Nanobody design against an OB-fold domain protein from Pseudomonadota

The target is an OB-fold nucleic acid binding domain-containing protein from Pseudomonadota, and the sequence used may represent just one of its domains.

Target sequence: MVPSLAHHANSAYDREKSISVSGTVTRWQFINPHAGIWLSVTDEAGNTQEWAGEFQSIQDLYRFFQWNKDTFQPGDEVTLIGSPDRRPGHYSLWTSRVVFADGSEVDVRNTPE

The site combines the helical pair F64 and F65, the following loop through Q66, W67 and T71, strand residues including D76, F100 and S104 to D107, and the C-terminal tail from R109 onward. The binder is a 120-residue nanobody that starts with all three CDR loops on this surface.

Starting nanobody sequence: QVQLQESGGGLVQAGGSLRLSCAASGSTSGIYRVDWDRQAPGKQRELVATIFANGRIEYADSVKGRFTISRDNAKNTVYLQMNSLKPEDTAVYYCNALVVINPRKQERYWGQGTQVTVSS

This is the structural model for those sequences.
């Protein structure tokens, strides 16, 4: 079930913190009300953990950043920077920046607040 | 390429007001945010105010309630209205724009700065 825009996701994310998560894209969903990216993140022991990055609406991503359903592909290596979920055991963040494999980065902080 | 030109700086008495302008020219359609920064002699540059393409606005705590950022899209100009000025507001004020080049690339462009001097 997708949370609303006034969305409890803002309360679920600790906006006072910023974390960095690097991994391989497994899924990119360009669907309202919020686009989502999923990463496979591998630790030194070879264990994987799925992480999810939440973004703003697809209208805003398209309008301001030229993003679309093809902006990410499975297999892309990216780093997401953003505010983590407050809840222990939840591997998700509200994404403010994306760093691509070539070191280029984009700021997508068109925050709803 | 985006070019930014600041104007509106000058000398003003404490308690007074100034309005800074940041006029953008060139390929301005990709501007996604405009920041005002300032740098006083011997100090690090600090962020003062931001306006985003969607109209969201943010201020540094030190200027909240006294400064207002705004935008006139028809003129491609961002303003910083500075009221209740204090000597500690004395600095060179810079506008800068973060521009979306493509889905994976953004570039930042800076103006040359405008001096604001607040006398006591």
């Amino acid at each position: 079930m997708v949370p609303s825009l006034a969305h409890h996701a803002n309360s679920a994310y600790d906006r006072e913190k910023s974390i960095s998560v690097s991994g391989t894209v497994t899924r990119w969903q360009f669907i309202n009300p919020h686009a989502g990216i999923w990463l496979s993140v591998t630790d030194e022991a070879g264990n994987t953990q799925e992480w999810a990055g939440e973004f703003q609406s697809i209208q805003d991503l398209y309008r301001f950043f030229q993003w679309n359903k093809d902006t990410f592909q499975p297999g892309d290596e990216v780093t997401l920077i953003g505010s983590p979920d407050r809840r222990p055991g939840h591997y998700s963040l509200w994404t403010s920046r994306v760093v691509f494999a070539d070191g280029s980065e984009v700021d997508v902080r068109n925050t709803p607040e | 390429q985006v070019q930014l030109q600041e104007s509106g700086g000058g000398l003003v008495q404490a308690g007074g007001s100034l309005r800074l302008s940041c006029a953008a020219s060139g390929s301005t359609s990709g501007i996604y945010r405009v920041d005002w920064d300032r740098q006083a002699p011997g100090k690090q540059r600090e962020l003062v105010a931001t306006i985003f393409a969607n109209g969201r606005i943010e201020y540094a705590d030190s200027v909240k309630g006294r400064f207002t950022i705004s935008r006139d899209n028809a003129k491609n100009t961002v303003y910083l209205q500075m009221n209740s000025l204090k000597p500690e507001d004395t600095a060179v004020y810079y506008c800068n724009a973060l521009v979306v080049i493509n889905p994976r690339k953004q570039e930042r462009y800076w103006g040359q700065g405008t001096q604001v001097t607040v006398s006591s």

Both chains are numbered sequentially, without an antibody numbering scheme. None of these nanobodies has been made or assayed, so every structure and binding effect here is a prediction. Each variant is built on the best design so far and compared with it, and all mutations are in the binder.

1. V100→K alters a CDR3 valine that rests against the target's F65 and Q66. Predicted affinity decreases sharply. The variant has no reliable docked position, so its contacts cannot be read. A long, charged side chain is probably ill suited to a spot beside an aromatic ring where a small hydrophobic one sat.

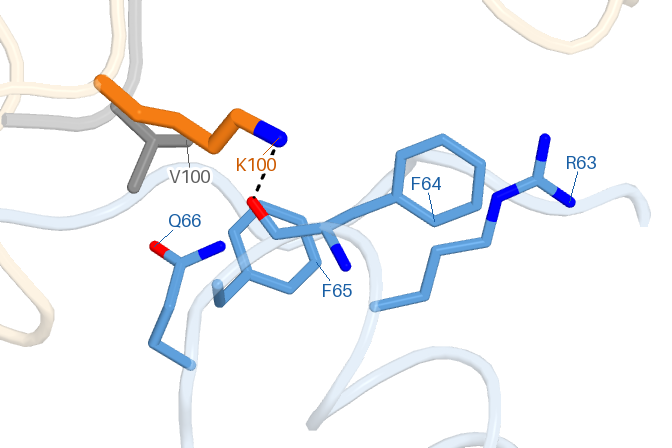
V100→K near the target's R63, F64, F65 and Q66, with the old side chain in gray, the new one in orange and target residues in blue. Dashes in these pictures mark polar contacts in a single prediction; the text follows the consensus of the predictions, so the two can differ.

2. V100→Y puts an aromatic ring in place of the same valine, next to the target's F65 and Q66. Predicted binding is much weaker. Tyrosine reaches both residues, but the interface shifts: despite some new contacts elsewhere, binder Y32 leaves target D107 and binder A53 leaves target F64. Together with the lysine result, this suggests there is little room for a larger side chain.

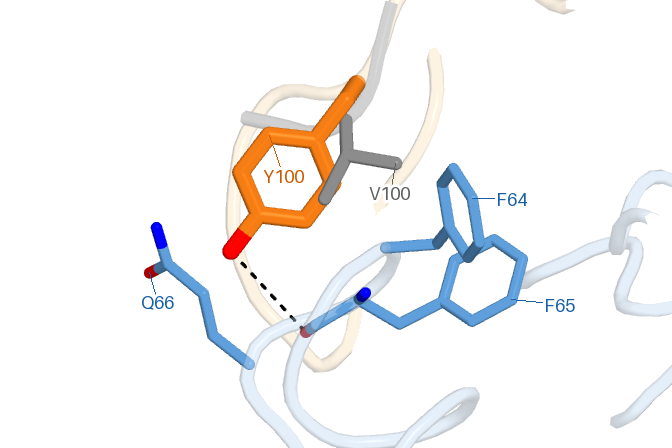
V100→Y beside the target's F64, F65 and Q66.

3. L98→F/R104→L changes two CDR3 residues. L98 lies against the target's D107. R104 forms a salt bridge with target D76, hydrogen-bonds to the backbone of target T71, leans on target F100 and bonds through its own backbone to target S104. The variant is a poorer predicted binder. F98 finds no lasting partner, while L104 keeps the F100 and S104 contacts but cannot make arginine's polar ones. Either mutation could be responsible.

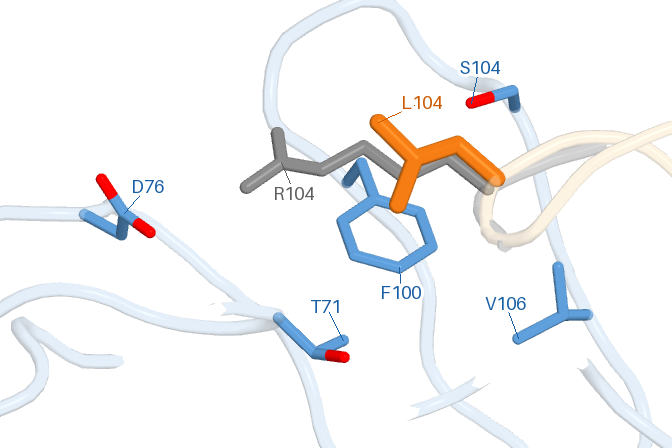
R104→L among the target's T71, D76, F100, S104 and V106.

4. R33→N replaces a CDR1 arginine that pairs with the target's D107 but also sits near the like-charged target R109. Predicted affinity is essentially unchanged, and the mutation is not kept. N33 only grazes R109, and binder D35 gains a salt bridge to that residue. Losing one ion pair may be offset by gaining another and relieving the repulsion.

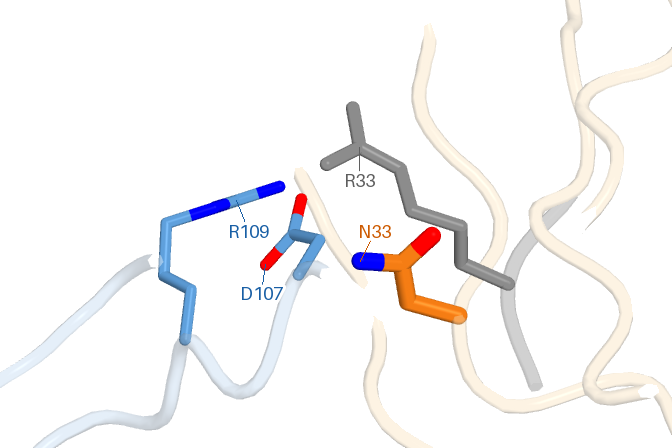
R33→N with the target's D107 and R109.

5. Y32→M/P103→L affects CDR1 and CDR3. Y32 contacts the target's F65 and D107, while P103 sits against target Q66 and makes a backbone hydrogen bond to target W67. Predicted binding is far weaker, and no dependable pose emerges. Proline restricts the backbone and may hold CDR3 in shape, but the two mutations cannot be separated here.

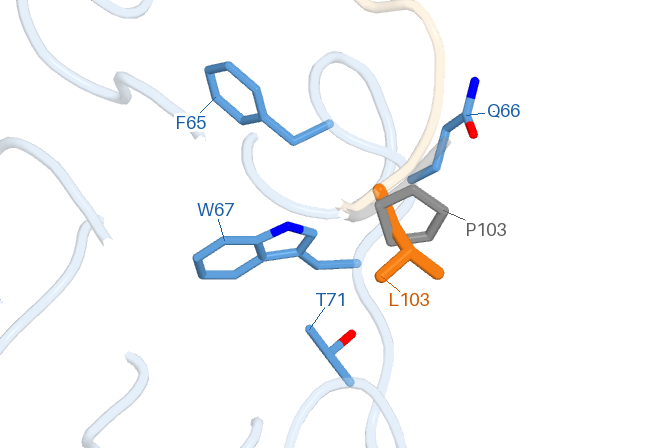
P103→L near the target's F65, Q66, W67 and T71.

6. R56→S shortens a CDR2 residue that lies against the target's terminal E113 without forming a salt bridge. Predicted affinity increases, and this becomes the best design so far. Serine settles against target P112 instead. A small side chain may let CDR2 sit closer to the tail, with no long, flexible arginine to accommodate.

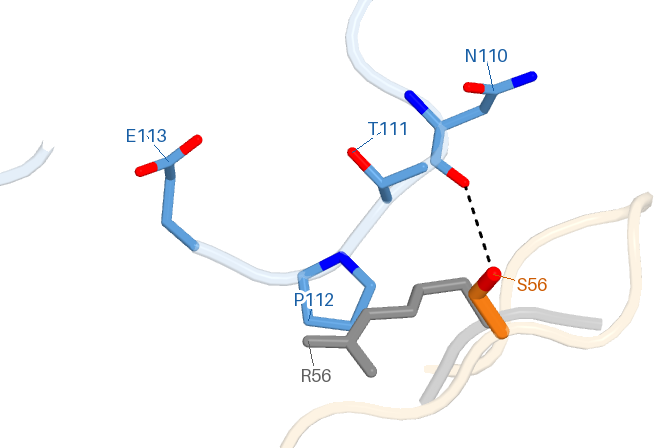
R56→S alongside the target's N110, T111, P112 and E113.

7. S56→I/R104→L replaces the serine touching target P112 and the arginine that engages target T71, D76, F100 and S104. The result is a much poorer predicted binder. I56 merely brushes target N110, and L104 retains only its contact with target F100. Both variants carrying L104 lose the D76 salt bridge and fare worse, which casts suspicion on that mutation, though neither isolates it.

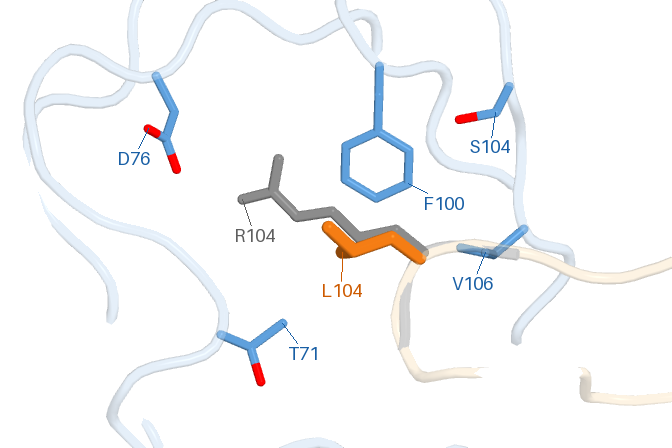
R104→L with the target's T71, D76, F100, S104 and V106.

8. N54→M changes a CDR2 asparagine that, in the current design, touches the target's F64 and hydrogen-bonds to the backbone of target N110. Predicted binding stays about level, so asparagine remains. Methionine gives up the hydrogen bond but lies against target F64, F65 and N110. The added nonpolar contact may roughly repay the lost polar one.

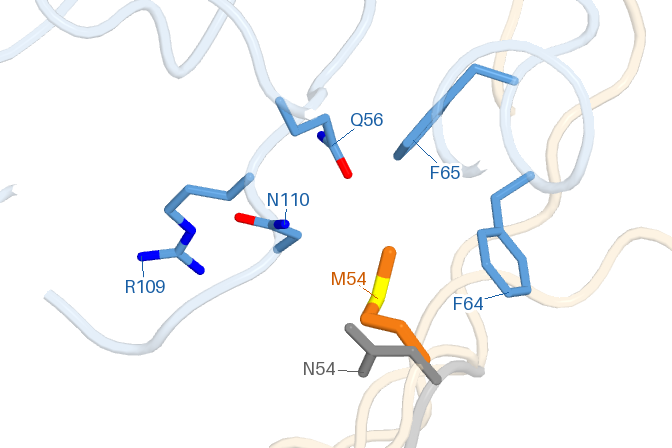
N54→M among the target's Q56, F64, F65, R109 and N110.

9. F52→L/A53→Y alters neighbors in CDR2, where F52 lies along the target's R109, N110 and T111 and A53 touches target F64. Predicted affinity hardly moves, and neither mutation is carried forward. L52 contacts target N110 through P112, while Y53 hydrogen-bonds to target Q56 and reaches target D60, F64, F65 and N110. However, the salt bridges from binder R33 to target D107 and binder E58 to target R109 disappear, so gains and losses may cancel.

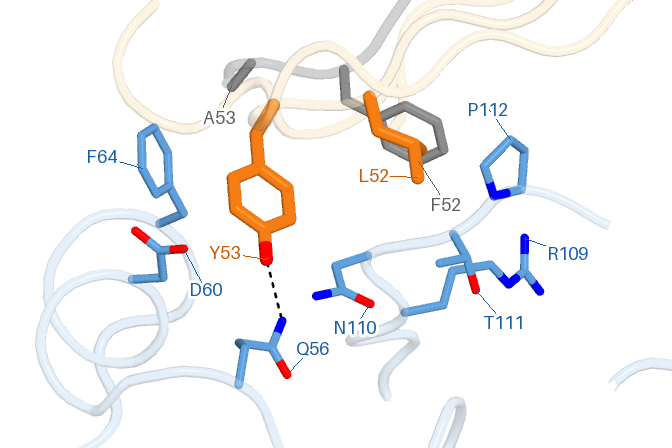
F52→L/A53→Y with the target's Q56, D60, F64 and R109 through P112.

10. R33→A trims the arginine near the target's D107 and R109 to a methyl group. Predicted binding is weaker. Alanine makes no consistent target contact, and binder S56 and E58 lose their respective contacts with target P112 and R109. Since asparagine was tolerated without the D107 salt bridge, that bridge alone is an unlikely explanation. The position may need some bulk or polarity to support its surroundings.

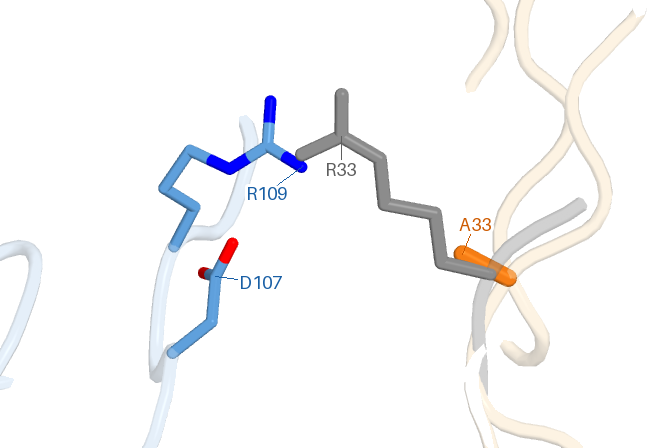
R33→A near the target's D107 and R109.

11. F52→L/Q106→K pairs the change at the phenylalanine on the target's tail with one in CDR3, where Q106 lies against target V106 and D107 and hydrogen-bonds to the D107 backbone. The variant is a comparable predicted binder and is not adopted. It docks differently, with L52 lacking a stable contact and K106 forming a salt bridge to target D102. The result therefore says little about how either residue would fit the original pose.

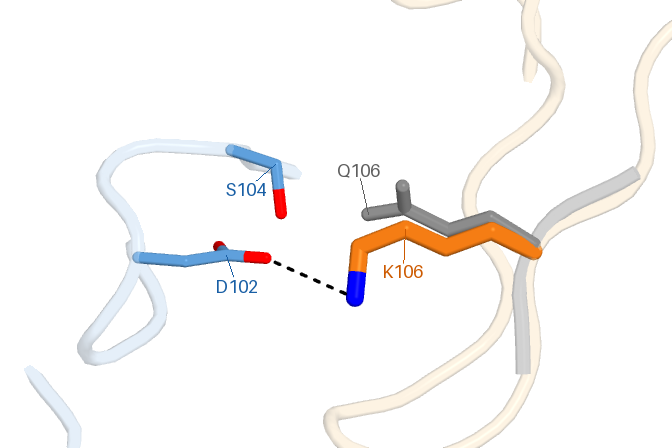
Q106→K with the target's D102 and S104, the old binder laid onto the new pose.

12. I57→L swaps isomers at a CDR2 position that only skims the target's P112. Predicted affinity holds steady, and isoleucine stays. Leucine is just as marginally involved, as might be expected of a conservative change at the edge of the interface.

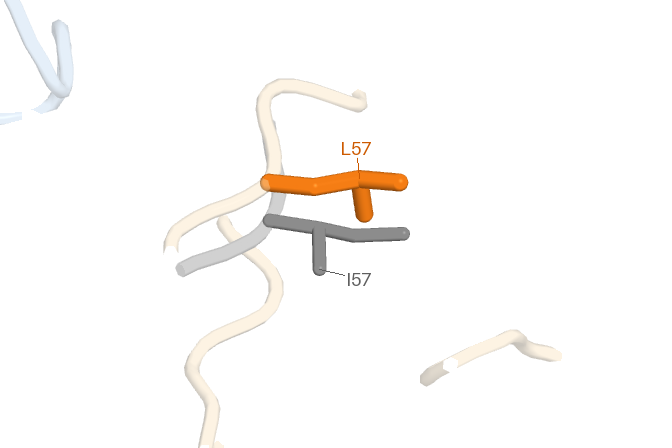
I57→L, with no target residue close enough to be drawn.

13. Y32→I replaces the CDR1 tyrosine, which now touches the target's F65 and hydrogen-bonds to the backbone of target D107. Predicted binding is stronger, making this the best design so far. Isoleucine gives up the hydrogen bond and contacts both target F64 and F65. A compact, branched hydrophobic group seems to suit this aromatic pair better than tyrosine does. Methionine was tried here only alongside P103→L, so it offers no clean comparison.

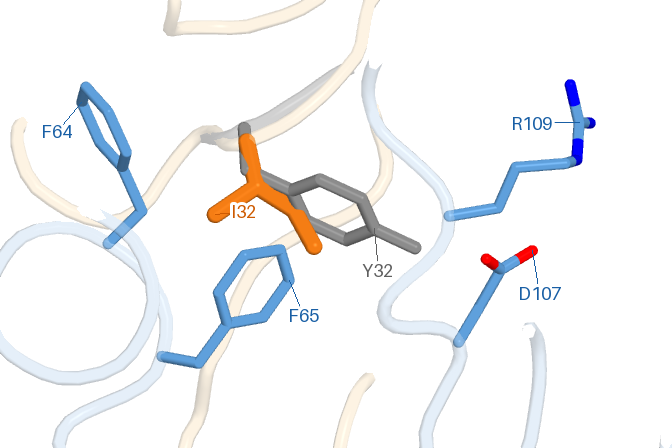
Y32→I beside the target's F64, F65, D107 and R109.

14. N54→S/E58→W changes two CDR2 residues: N54, now resting on the target's F64 and N110, and E58, which forms a salt bridge with target R109. Predicted affinity increases, and both mutations join the best design so far. S54 keeps both contacts and adds a hydrogen bond to the N110 backbone. W58 trades the salt bridge for contact with target P112, a plausible fit because aromatic rings stack well on proline. Either change, or both, may supply the gain.

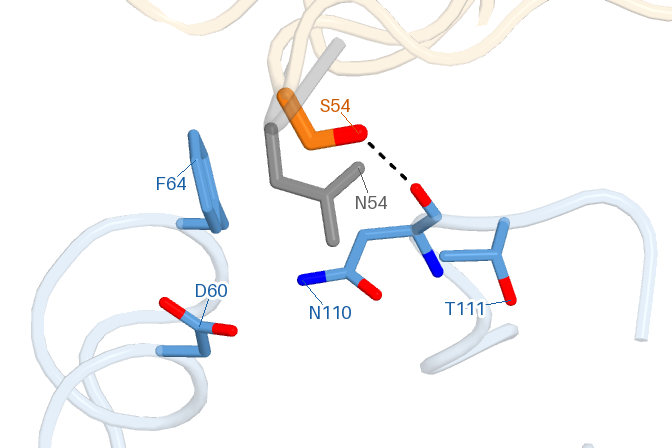
N54→S near the target's D60, F64, N110 and T111.

15. R104→V changes, on its own, the CDR3 arginine that reaches the target's T71, D76, F100 and S104. Predicted affinity decreases steeply, and the nanobody has no trustworthy placement. Valine has neither the reach nor the charge to pair with D76. Along with the two leucine variants, this suggests that the arginine anchors the loop in a way hydrophobic contact cannot replace.

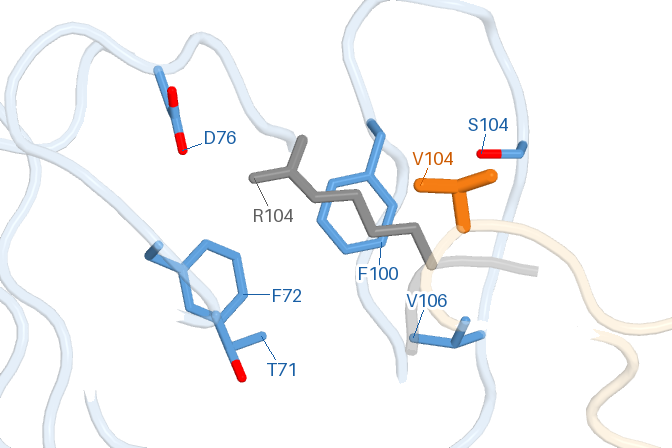
R104→V with the target's T71, F72, D76, F100, S104 and V106, the variant laid onto the earlier design's pose.

16. Q106→V replaces the glutamine that lies along the target's V106 and D107 and bonds to the D107 backbone. This is a far poorer predicted binder, with no convincing docked arrangement. Valine's short, nonpolar side chain cannot make that hydrogen bond, which is a likely cause. The earlier variant with lysine here held its level only in a different pose, consistent with glutamine supporting this one.

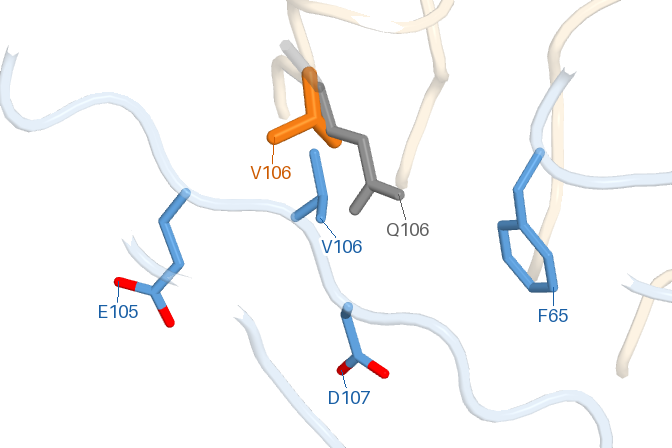
Q106→V with the target's F65, E105, V106 and D107, the variant laid onto the earlier design's pose.

The best design overall is variant 14, carrying Y32→I/N54→S/R56→S/E58→W. Its predicted binding is much stronger than that of the starting nanobody, and its interface is modelled with confidence.

Final nanobody sequence: QVQLQESGGGLVQAGGSLRLSCAASGSTSGIIRVDWDRQAPGKQRELVATIFASGSIWYADSVKGRFTISRDNAKNTVYLQMNSLKPEDTAVYYCNALVVINPRKQERYWGQGTQVTVSS

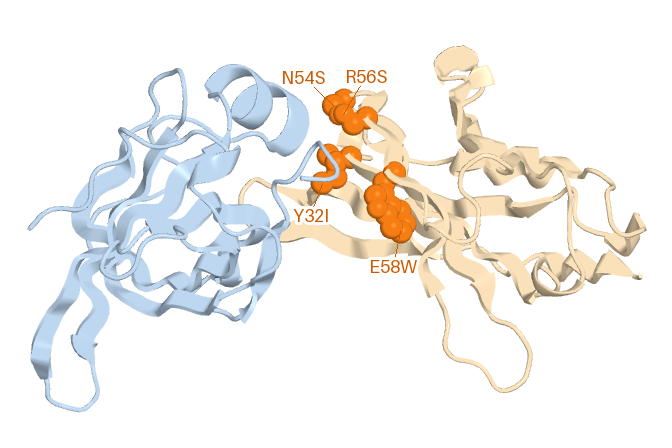
The final complex, with the target in pale blue, the binder in pale orange and side chains that differ from the start as orange spheres.

Against this target, the predictions favor keeping the CDR3 contacts intact. Binder position 104 calls for arginine, reaching target D76 and the T71 backbone, and position 106 for glutamine, bonding to the target's D107 backbone. Position 100 suits a small hydrophobic residue such as valine against target F65 and Q66. Binder P103 is worth retaining, although it was never changed alone.

In CDR1, the predictions favor isoleucine at 32 against the target's F64 and F65, and arginine or asparagine over alanine at 33. In CDR2 they favor serine at 56 beside the target's tail, and the combination of serine at 54, bonding to the target's N110 backbone, with tryptophan at 58 on target P112. Binder F52 lines that tail, and position 57 appears to matter little. The changes to avoid are large or charged residues at binder position 100, aliphatic replacements at 104 and 106, and bulk that adds contacts only by displacing existing ones.